Mutating a nanobody against a Uma2 family endonuclease

Target, from Chryseolinea soli (possibly one domain of the protein): MLLPDLMVIAKANRTIIKEDAIHGRPDMIIEIFSPRESFHEARKRVLYQRFQIPEYHMVSPKTKETVSFILKDGKYTMSAYAHGKLHSAFLGNHTFEF

Starting nanobody (both chains are numbered sequentially): QVQLQESGGGLVQPGGSLTLSCAASGYTSSLYLMGWFRQAPGKENEGVAAIRNFGSGTTYADSVKGRFTISRDNAKDTVYLRMNSLKPEDTAIYYCASSNTDDFEPEEMDYWGQGTQVTVSS

Modelled complex:
């Protein structure tokens, strides 16, 4: 089971939340990559695509770069590249600033 | 939408060096993967090197590892291919290409440049 930095689960999908763990796939994942963690980036992207997580965001706190993916035909397609912002289609097409 | 323009090709002797550039314009904030393909006469397109807009992810063909270096300047929306220790087998038209996915295959690229000729001959 993966331990992402943040995950979002819709109310309709809440049955995957169990007492001991999340049993299923979240609706969105956010991973935060410090400079020491950047070499894990490709592994996590491949893994979350394999699990078919619908929306995935990679965030660099140092540069404030955000790369966002959505699934199109089973493949991650970059839906946004931003600086100091995170755009989420899952969360109603809101853009969060940080 | 996106235009890719290569430059830096030319004629060099074996063992020589060249640096190719690919400048992107248009909606460049949508380009995740950028890279280089090459096509020699009578051969199919070959992926040479690719670089992502996030992290340190680069990919190289086995035939160029240790000799070629890809780099990316996101502020200029430009990708570079530094080619050292050039061989006659490196003679080809080099094409810049880009995609919003991580698939580095010719049929999966969204945008293509016009190509720049590299000729390695004594």
């Amino acid at each position: 089971m993966l331990l992402p930095d943040l995950m979002v689960i819709a109310k309709a999908n809440r049955t995957i939340i169990k007492e001991d763990a999340i049993h299923g796939r979240p609706d969105m994942i956010i991973e935060i990559f410090s400079p020491r963690e950047s070499f894990h980036e490709a592994r996590k992207r491949v893994l979350y695509q394999r699990f078919q997580i619908p929306e995935y965001h990679m965030v660099s706190p140092k540069t404030k770069e955000t790369v966002s993916f959505i699934l199109k035909d089973g493949k991650y397609t970059m839906s946004a590249y931003a600086h100091g912002k995170l755009h989420s289609a899952f969360l109603g097409n809101h853009t969060f600033e940080f | 939408q996106v235009q890719l323009q290569e430059s830096g090709g030319g004629l060099v002797q074996p063992g020589g060096s060249l640096t190719l550039s690919c400048a992107a314009s248009g909606y460049t904030s949508s380009l995740y993967l950028m890279g280089w393909f090459r096509q020699a006469p009578g051969k199919e397109n070959e992926g040479v090197a690719a670089i992502r807009n996030f992290g340190s992810g680069t990919t190289y063909a086995d035939s160029v590892k240790g000799r070629f270096t890809i780099s990316r300047d996101n502020a200029k929306d430009t990708v570079y291919l530094r080619m050292n220790s050039l061989k006659p087998e490196d003679t080809a038209i080099y094409y810049c290409a880009s995609s919003n996915t991580d698939d580095f295959e010719p049929e999966e690229m969204d945008y293509w440049g016009q190509g720049t000729q590299v000729t390695v001959s004594s």

All structures and binding outcomes here are computed predictions, with no experiments behind them.

1. Q: Is the D102->E mutant predicted to bind the target more strongly?
A: No, it appears to bind far more weakly. In the parent, D102 in CDR3 lies against the target's helical R45 and forms a salt bridge with it. Glutamate keeps the charge but adds a methylene, and the mutant has no reliable docked structure. Reach, as well as charge, probably matters here.

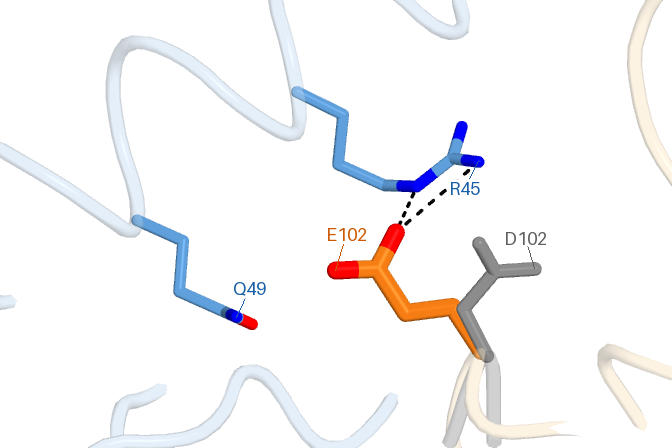
D102->E near target R45 and Q49, with the old side chain gray, the new one orange and target residues blue. Each close-up shows one of several predicted models, with close polar atoms joined by dashes; a bond that most other predictions lack is treated as absent in the text.

2. Q: Give a verdict on S30->K, Y32->W and G55->L together: tighter, looser or the same predicted binding?
A: Much looser. The parent's Y32, in CDR1, hydrogen-bonds to target E41 and R45 and rests on R45, V67, F69 and M78. Its S30 only grazes target M78, and G55 in CDR2 has no lasting contact. All three side chains grow, but the mutant cannot be placed with confidence, and no single edit can be blamed.

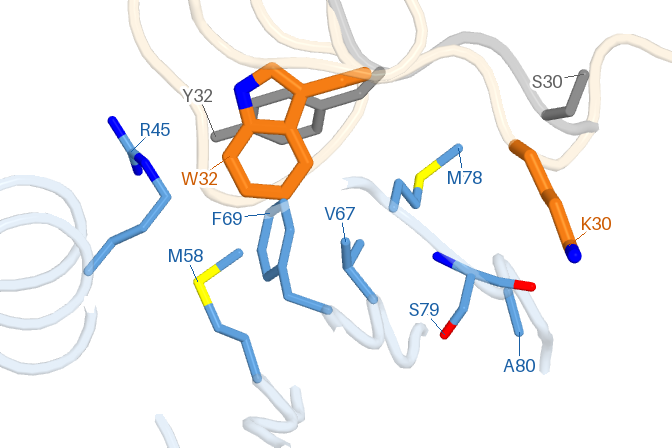
Y32->W and S30->K overlaid on the parent's pose, near target R45, V67, F69 and M78.

3. Q: Do S30->T, N53->K and F54->S leave the predicted affinity intact?
A: No, it drops sharply, and the docking becomes uncertain. In the parent's CDR2, N53 leans on target Y81, while F54 nestles among target F33, E41, M58, V59, S60, E65 and V67. A small, polar serine would leave that largely hydrophobic patch unfilled, a plausible cause, though the other edits may contribute.

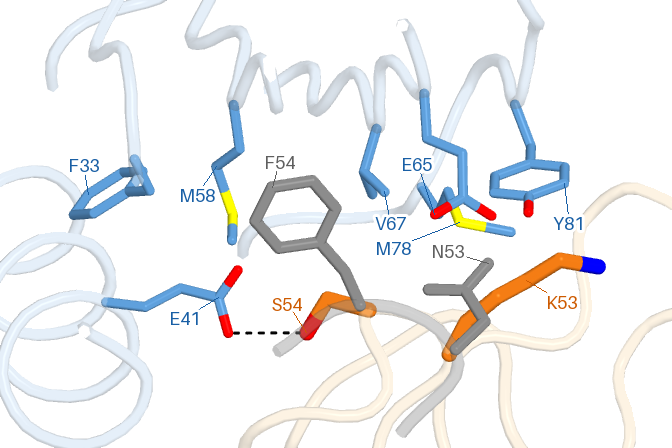
F54->S and N53->K near target F33, M58, V67 and Y81.

4. Q: Do R52->K and F54->L improve predicted binding?
A: No, it is much worse, with no dependable pose. The parent's R52, in CDR2, sits near the like-charged target R45, and lysine keeps that charge. Leucine is hydrophobic but may fit the site of binder F54 poorly. The two effects cannot be separated.

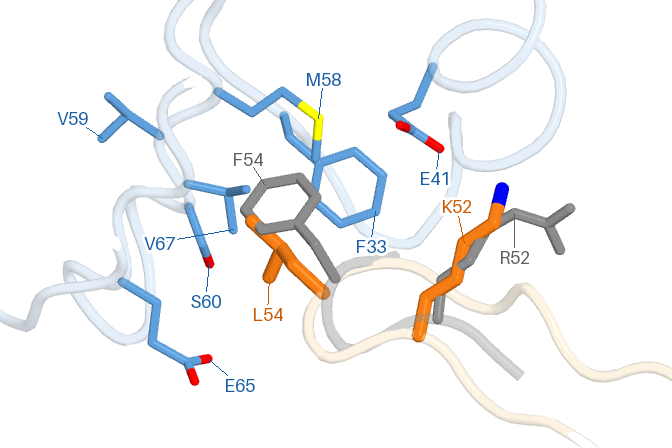
F54->L and R52->K near target F33, M58, V59 and V67.

5. Q: Would a mutant with G55->L, G57->T and E108->D be preferred over the parent for engaging the target?
A: Yes, it is predicted to bind better. Neither CDR2 glycine holds a steady contact. Now L55 rests on the target's helical S38 and its backbone hydrogen-bonds to target E65, while T57 brushes target E41. In CDR3, D108 keeps the salt bridge to target K75. The added CDR2 contact may explain the gain, though no edit is isolated. This mutant becomes the parent.

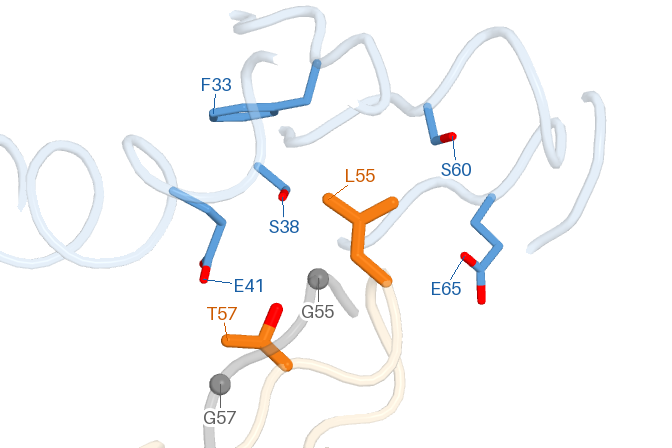
G55->L and G57->T near target S38, E41 and E65.

6. Q: Is the mutant with F54->I and D108->W predicted to bind more strongly?
A: No, it appears far weaker and finds no convincing placement. Isoleucine puts a branched side chain where the binder's flat F54 ring meets the target's strands, and tryptophan removes the charge that pairs with target K75. Either could be costly.

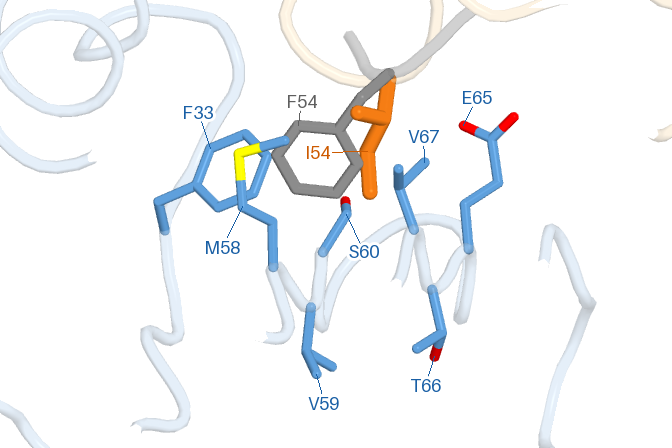
F54->I near target F33, M58, V59 and V67.

7. Q: What is the verdict on Y32->F, N53->L and F54->M: tighter, looser or the same in the prediction?
A: Far looser. Phenylalanine lacks the hydroxyl of the parent's Y32, a residue that hydrogen-bonds to target R45. The other edits alter the side chains facing target Y81 and the patch around target M58. With no trustworthy model of the complex, the cause stays open.

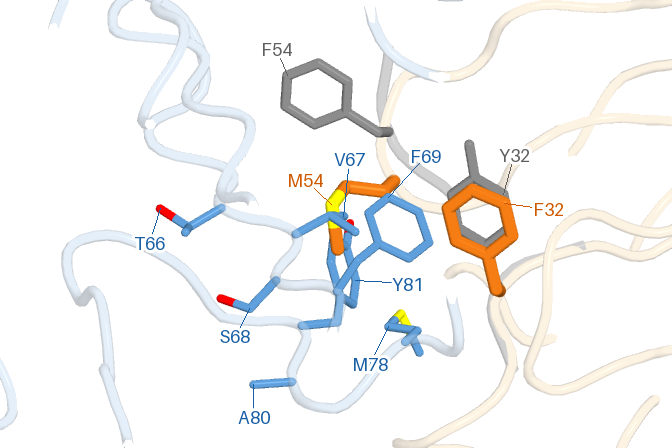
F54->M and Y32->F overlaid on the parent's pose, near target V67, F69, M78 and Y81.

8. Q: Does N53->I leave the predicted affinity intact?
A: It actually increases it. Like the asparagine, I53 lies against target Y81, and a hydrocarbon side chain probably suits that aromatic ring better than a polar amide does. The gain comes even though binder L55 loses its backbone hydrogen bond to target E65. The edit is carried into the new parent.

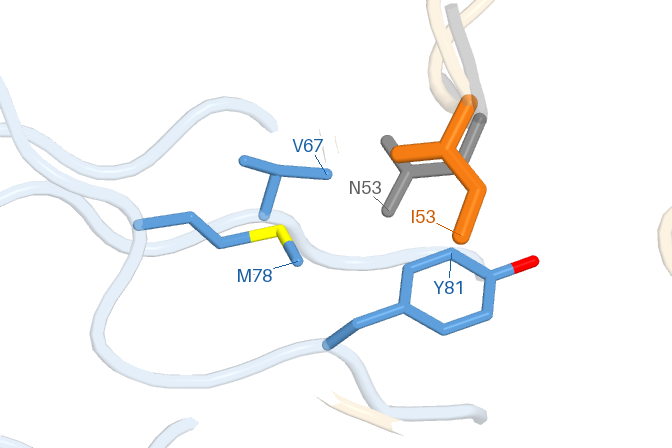
N53->I near target V67, M78 and Y81.

9. Q: Does S30->K make the nanobody a better binder in the prediction?
A: No, binding stays about the same. Serine and lysine both just skim target M78, so this CDR1 position seems too peripheral for the new charge to matter. The parent keeps S30.

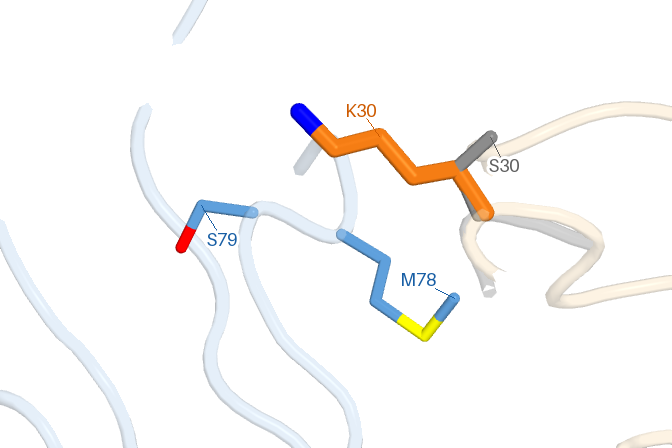
S30->K near target M78 and S79.

10. Q: Would the F54->M mutant be preferred over the parent?
A: No, neither is predicted to bind better. M54 keeps the contacts with target M58, V59, S60, E65 and V67, gives up F33 and E41, and adds T66. Binder T57 also gains a hydrogen bond to target E41. Flexible, hydrophobic methionine seems able to stand in for the ring, so it is unlikely to explain mutant 7 alone. F54 stays.

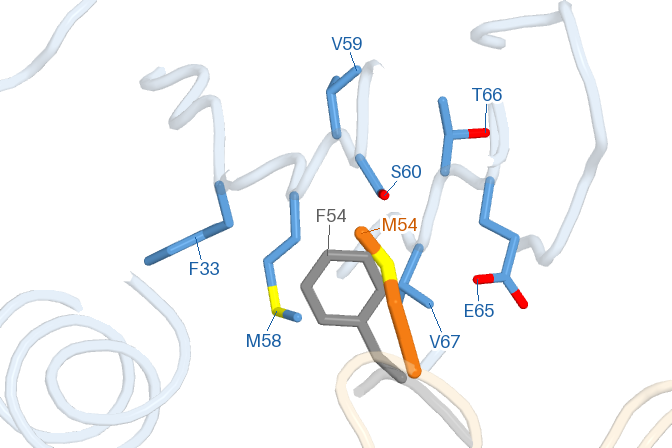
F54->M near target F33, M58, T66 and V67.

11. Q: Is the mutant with S29->T and N100->V predicted to bind more strongly?
A: No, it appears much weaker. In CDR1, S29 lightly touches target M78 and Y81, and T29 only M78. In CDR3, V100 keeps the backbone-to-backbone hydrogen bond with target M78 and adds contact with T77. Binder Y32 and L55 even gain hydrogen bonds to target E41 and E65, respectively. The contacts do not explain this loss.

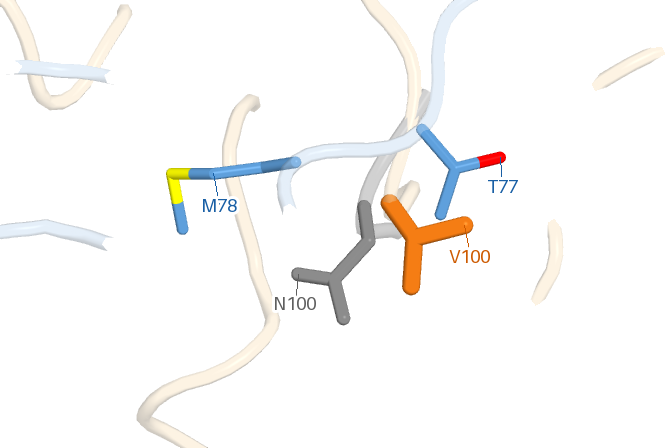
N100->V near target T77 and M78.

12. Q: Give a verdict on L31->F with Y32->W: tighter, looser or the same predicted binding?
A: Tighter. In CDR1, F31 only grazes target M78, as leucine does. W32 trades the tyrosine's hydrogen bond to target R45 for packing against R45 and M58, and still covers V67, F69 and M78. The larger ring plausibly fills this hydrophobic surface better, although the edits are not separated and binder F54 loses touch with target E41. Both enter the new parent. Each edit of mutant 2 has now been tolerated in another setting, so context evidently matters.

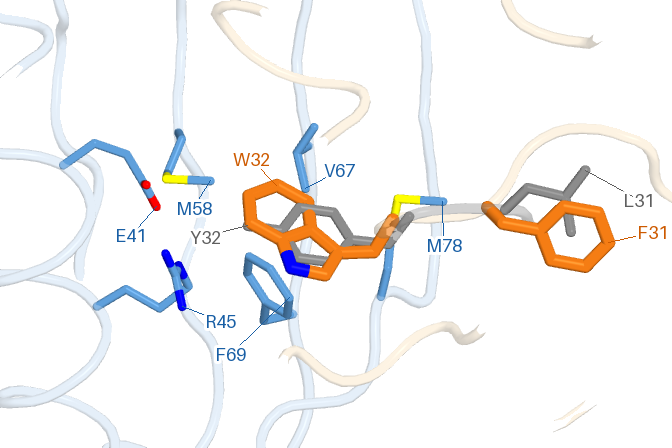
Y32->W and L31->F near target R45, M58, V67, F69 and M78.

13. Q: Do W32->Y, N100->D and E105->R leave the predicted affinity intact?
A: No, it drops. Y32 regains the hydrogen bond to target R45 but loses the packing on R45 and M58. D100 holds target M78 just as asparagine does. In CDR3, E105 has no stable contact, whereas R105 brings a positive charge near target K75. The salt bridge from binder framework K76 to target E65 also disappears. Reduced packing and charge repulsion could both contribute.

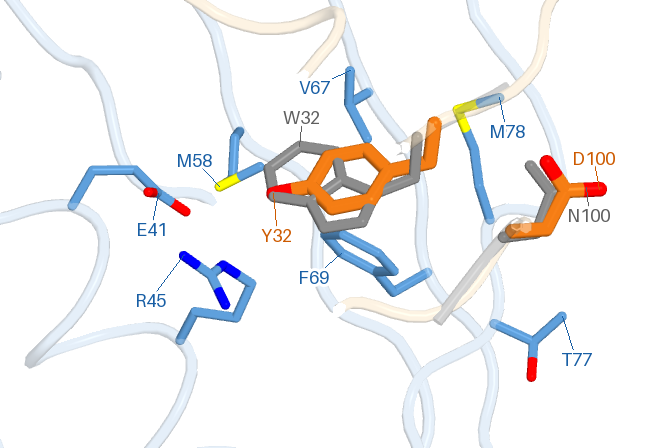
W32->Y and N100->D near target R45, M58, T77 and M78.

14. Q: Do F54->G, L55->D and N100->Y improve predicted binding?
A: No, it is far worse, and no binding mode is well supported. Glycine strips away the binder's F54 ring, aspartate puts an acid where L55 rests on target S38 and the acidic E41, and tyrosine adds bulk beside target M78. Any of these might disrupt the interface.

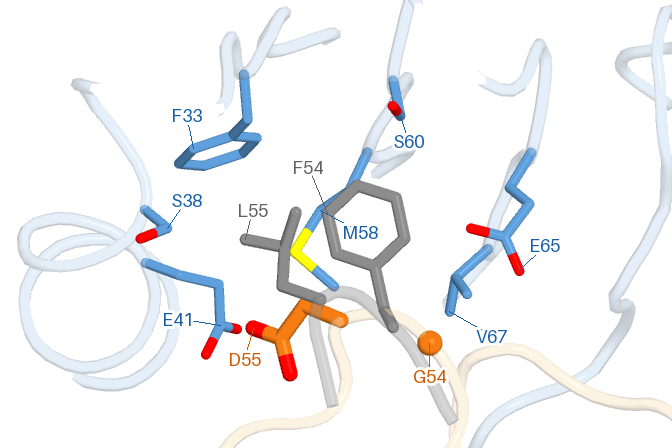
F54->G and L55->D overlaid on the parent's pose, near target F33, S38, E41 and M58.

15. Q: Would a mutant with S30->K and D108->E be preferred over the parent?
A: No, the two are predicted to bind about equally. K30, like serine, only brushes target M78 and Y81. In this parent D108 has no steady contact, and the longer E108 restores a salt bridge to target K75. It may add little because binder D103 already pairs with that lysine. Neither edit is kept.

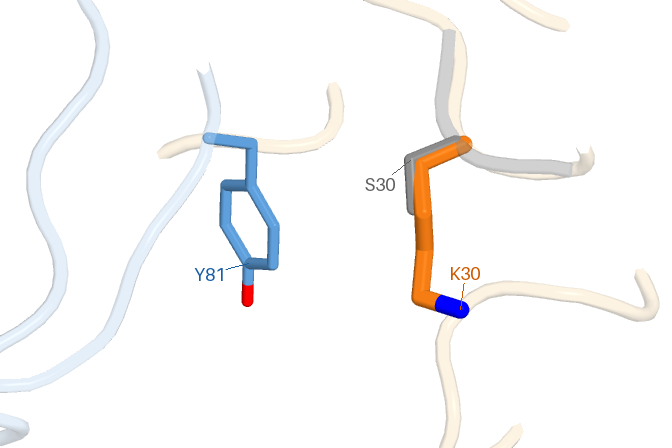
S30->K near target Y81.

16. Q: Is the mutant with I53->Y and D102->W predicted to bind more strongly?
A: No, it appears far weaker, and its position on the target is unresolved. Tyrosine adds bulk where the binder's I53 meets target Y81, and tryptophan cannot form the salt bridge to target R45. Given mutant 1, losing D102 is a likely cause, though not an isolated one.

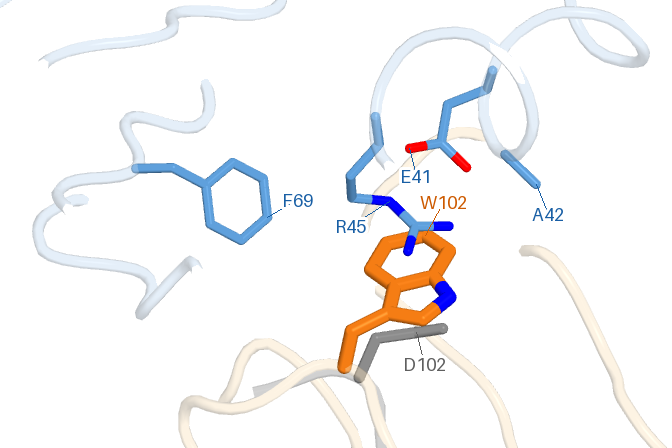
D102->W overlaid on the parent's pose, near target E41, A42, R45 and F69.

17. Q: What is the verdict on S30->K alone in the current parent: tighter, looser or the same in the prediction?
A: About the same. The lysine now settles against target Y81, where serine only skims Y81 and M78. Extra contact at this edge seems to be worth little, and S30 stays.

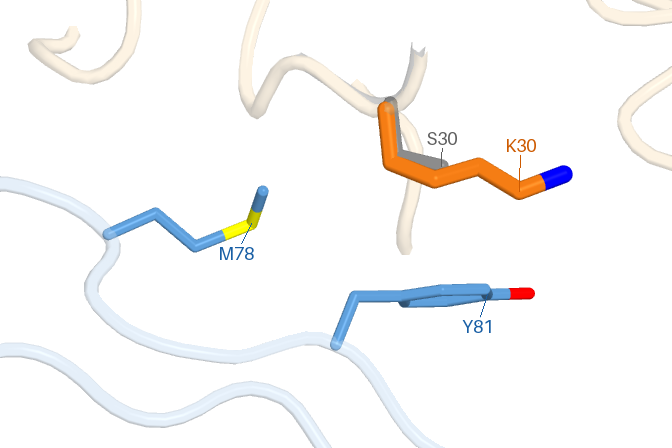
S30->K near target M78 and Y81.

18. Q: Do S30->I, L55->V and T57->I leave the predicted affinity intact?
A: No, it falls steeply, and the model gives no firm placement. Valine is shorter than the parent's L55 and may not reach target S38 and E41. Isoleucine removes the T57 hydroxyl near target E41, and also replaces the peripheral S30. Which edit matters most is unknown.

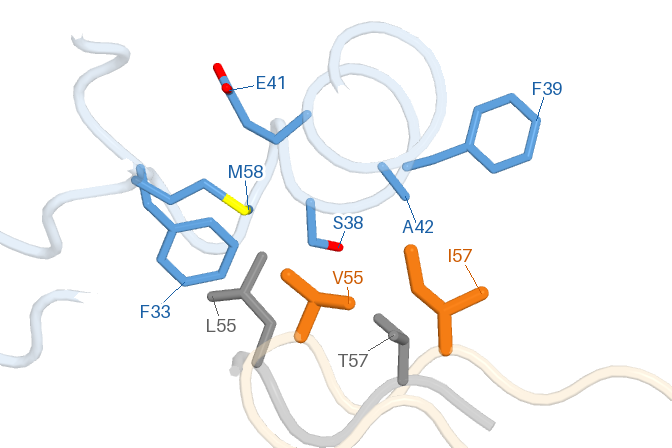
L55->V and T57->I near target F33, S38, E41 and A42.

The best design is mutant 12, which carries L31->F, Y32->W, N53->I, G55->L, G57->T and E108->D. It has a confidently modelled interface and is predicted to bind far better than the start.

Final sequence: QVQLQESGGGLVQPGGSLTLSCAASGYTSSFWLMGWFRQAPGKENEGVAAIRIFLSTTTYADSVKGRFTISRDNAKDTVYLRMNSLKPEDTAIYYCASSNTDDFEPEDMDYWGQGTQVTVSS

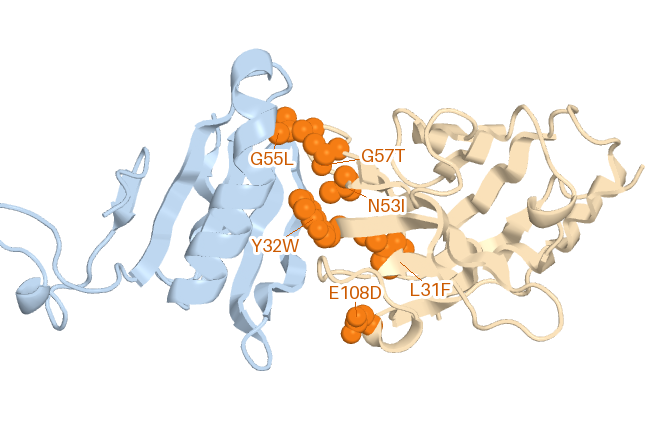
The final complex, with the target pale blue, the binder pale orange and side chains that differ from the start as orange spheres.

For this target, the predictions favor hydrophobic side chains in CDR1 and CDR2. Binder position 32 does best with a large aromatic, tryptophan, over target R45, M58, V67, F69 and M78. Position 54 takes phenylalanine or methionine against the strand residues around target M58 and V67. Beside it, isoleucine at 53 suits target Y81, and leucine at 55 covers target S38 and E41.

Polar contacts complete the modelled interface. Binder D102 pairs with target R45, binder D103 with target K75, and framework K76 with target E65, while binder N100 hydrogen-bonds to the backbone of target M78. Serine or lysine serves at binder position 30, and a salt bridge from 108 appears optional.

The predictions argue against replacing binder D102, even with glutamate. Small or branched residues at 54, aspartate or valine at 55, replacements for N100 and a positive charge near target K75 also look risky, though these appear only alongside other edits.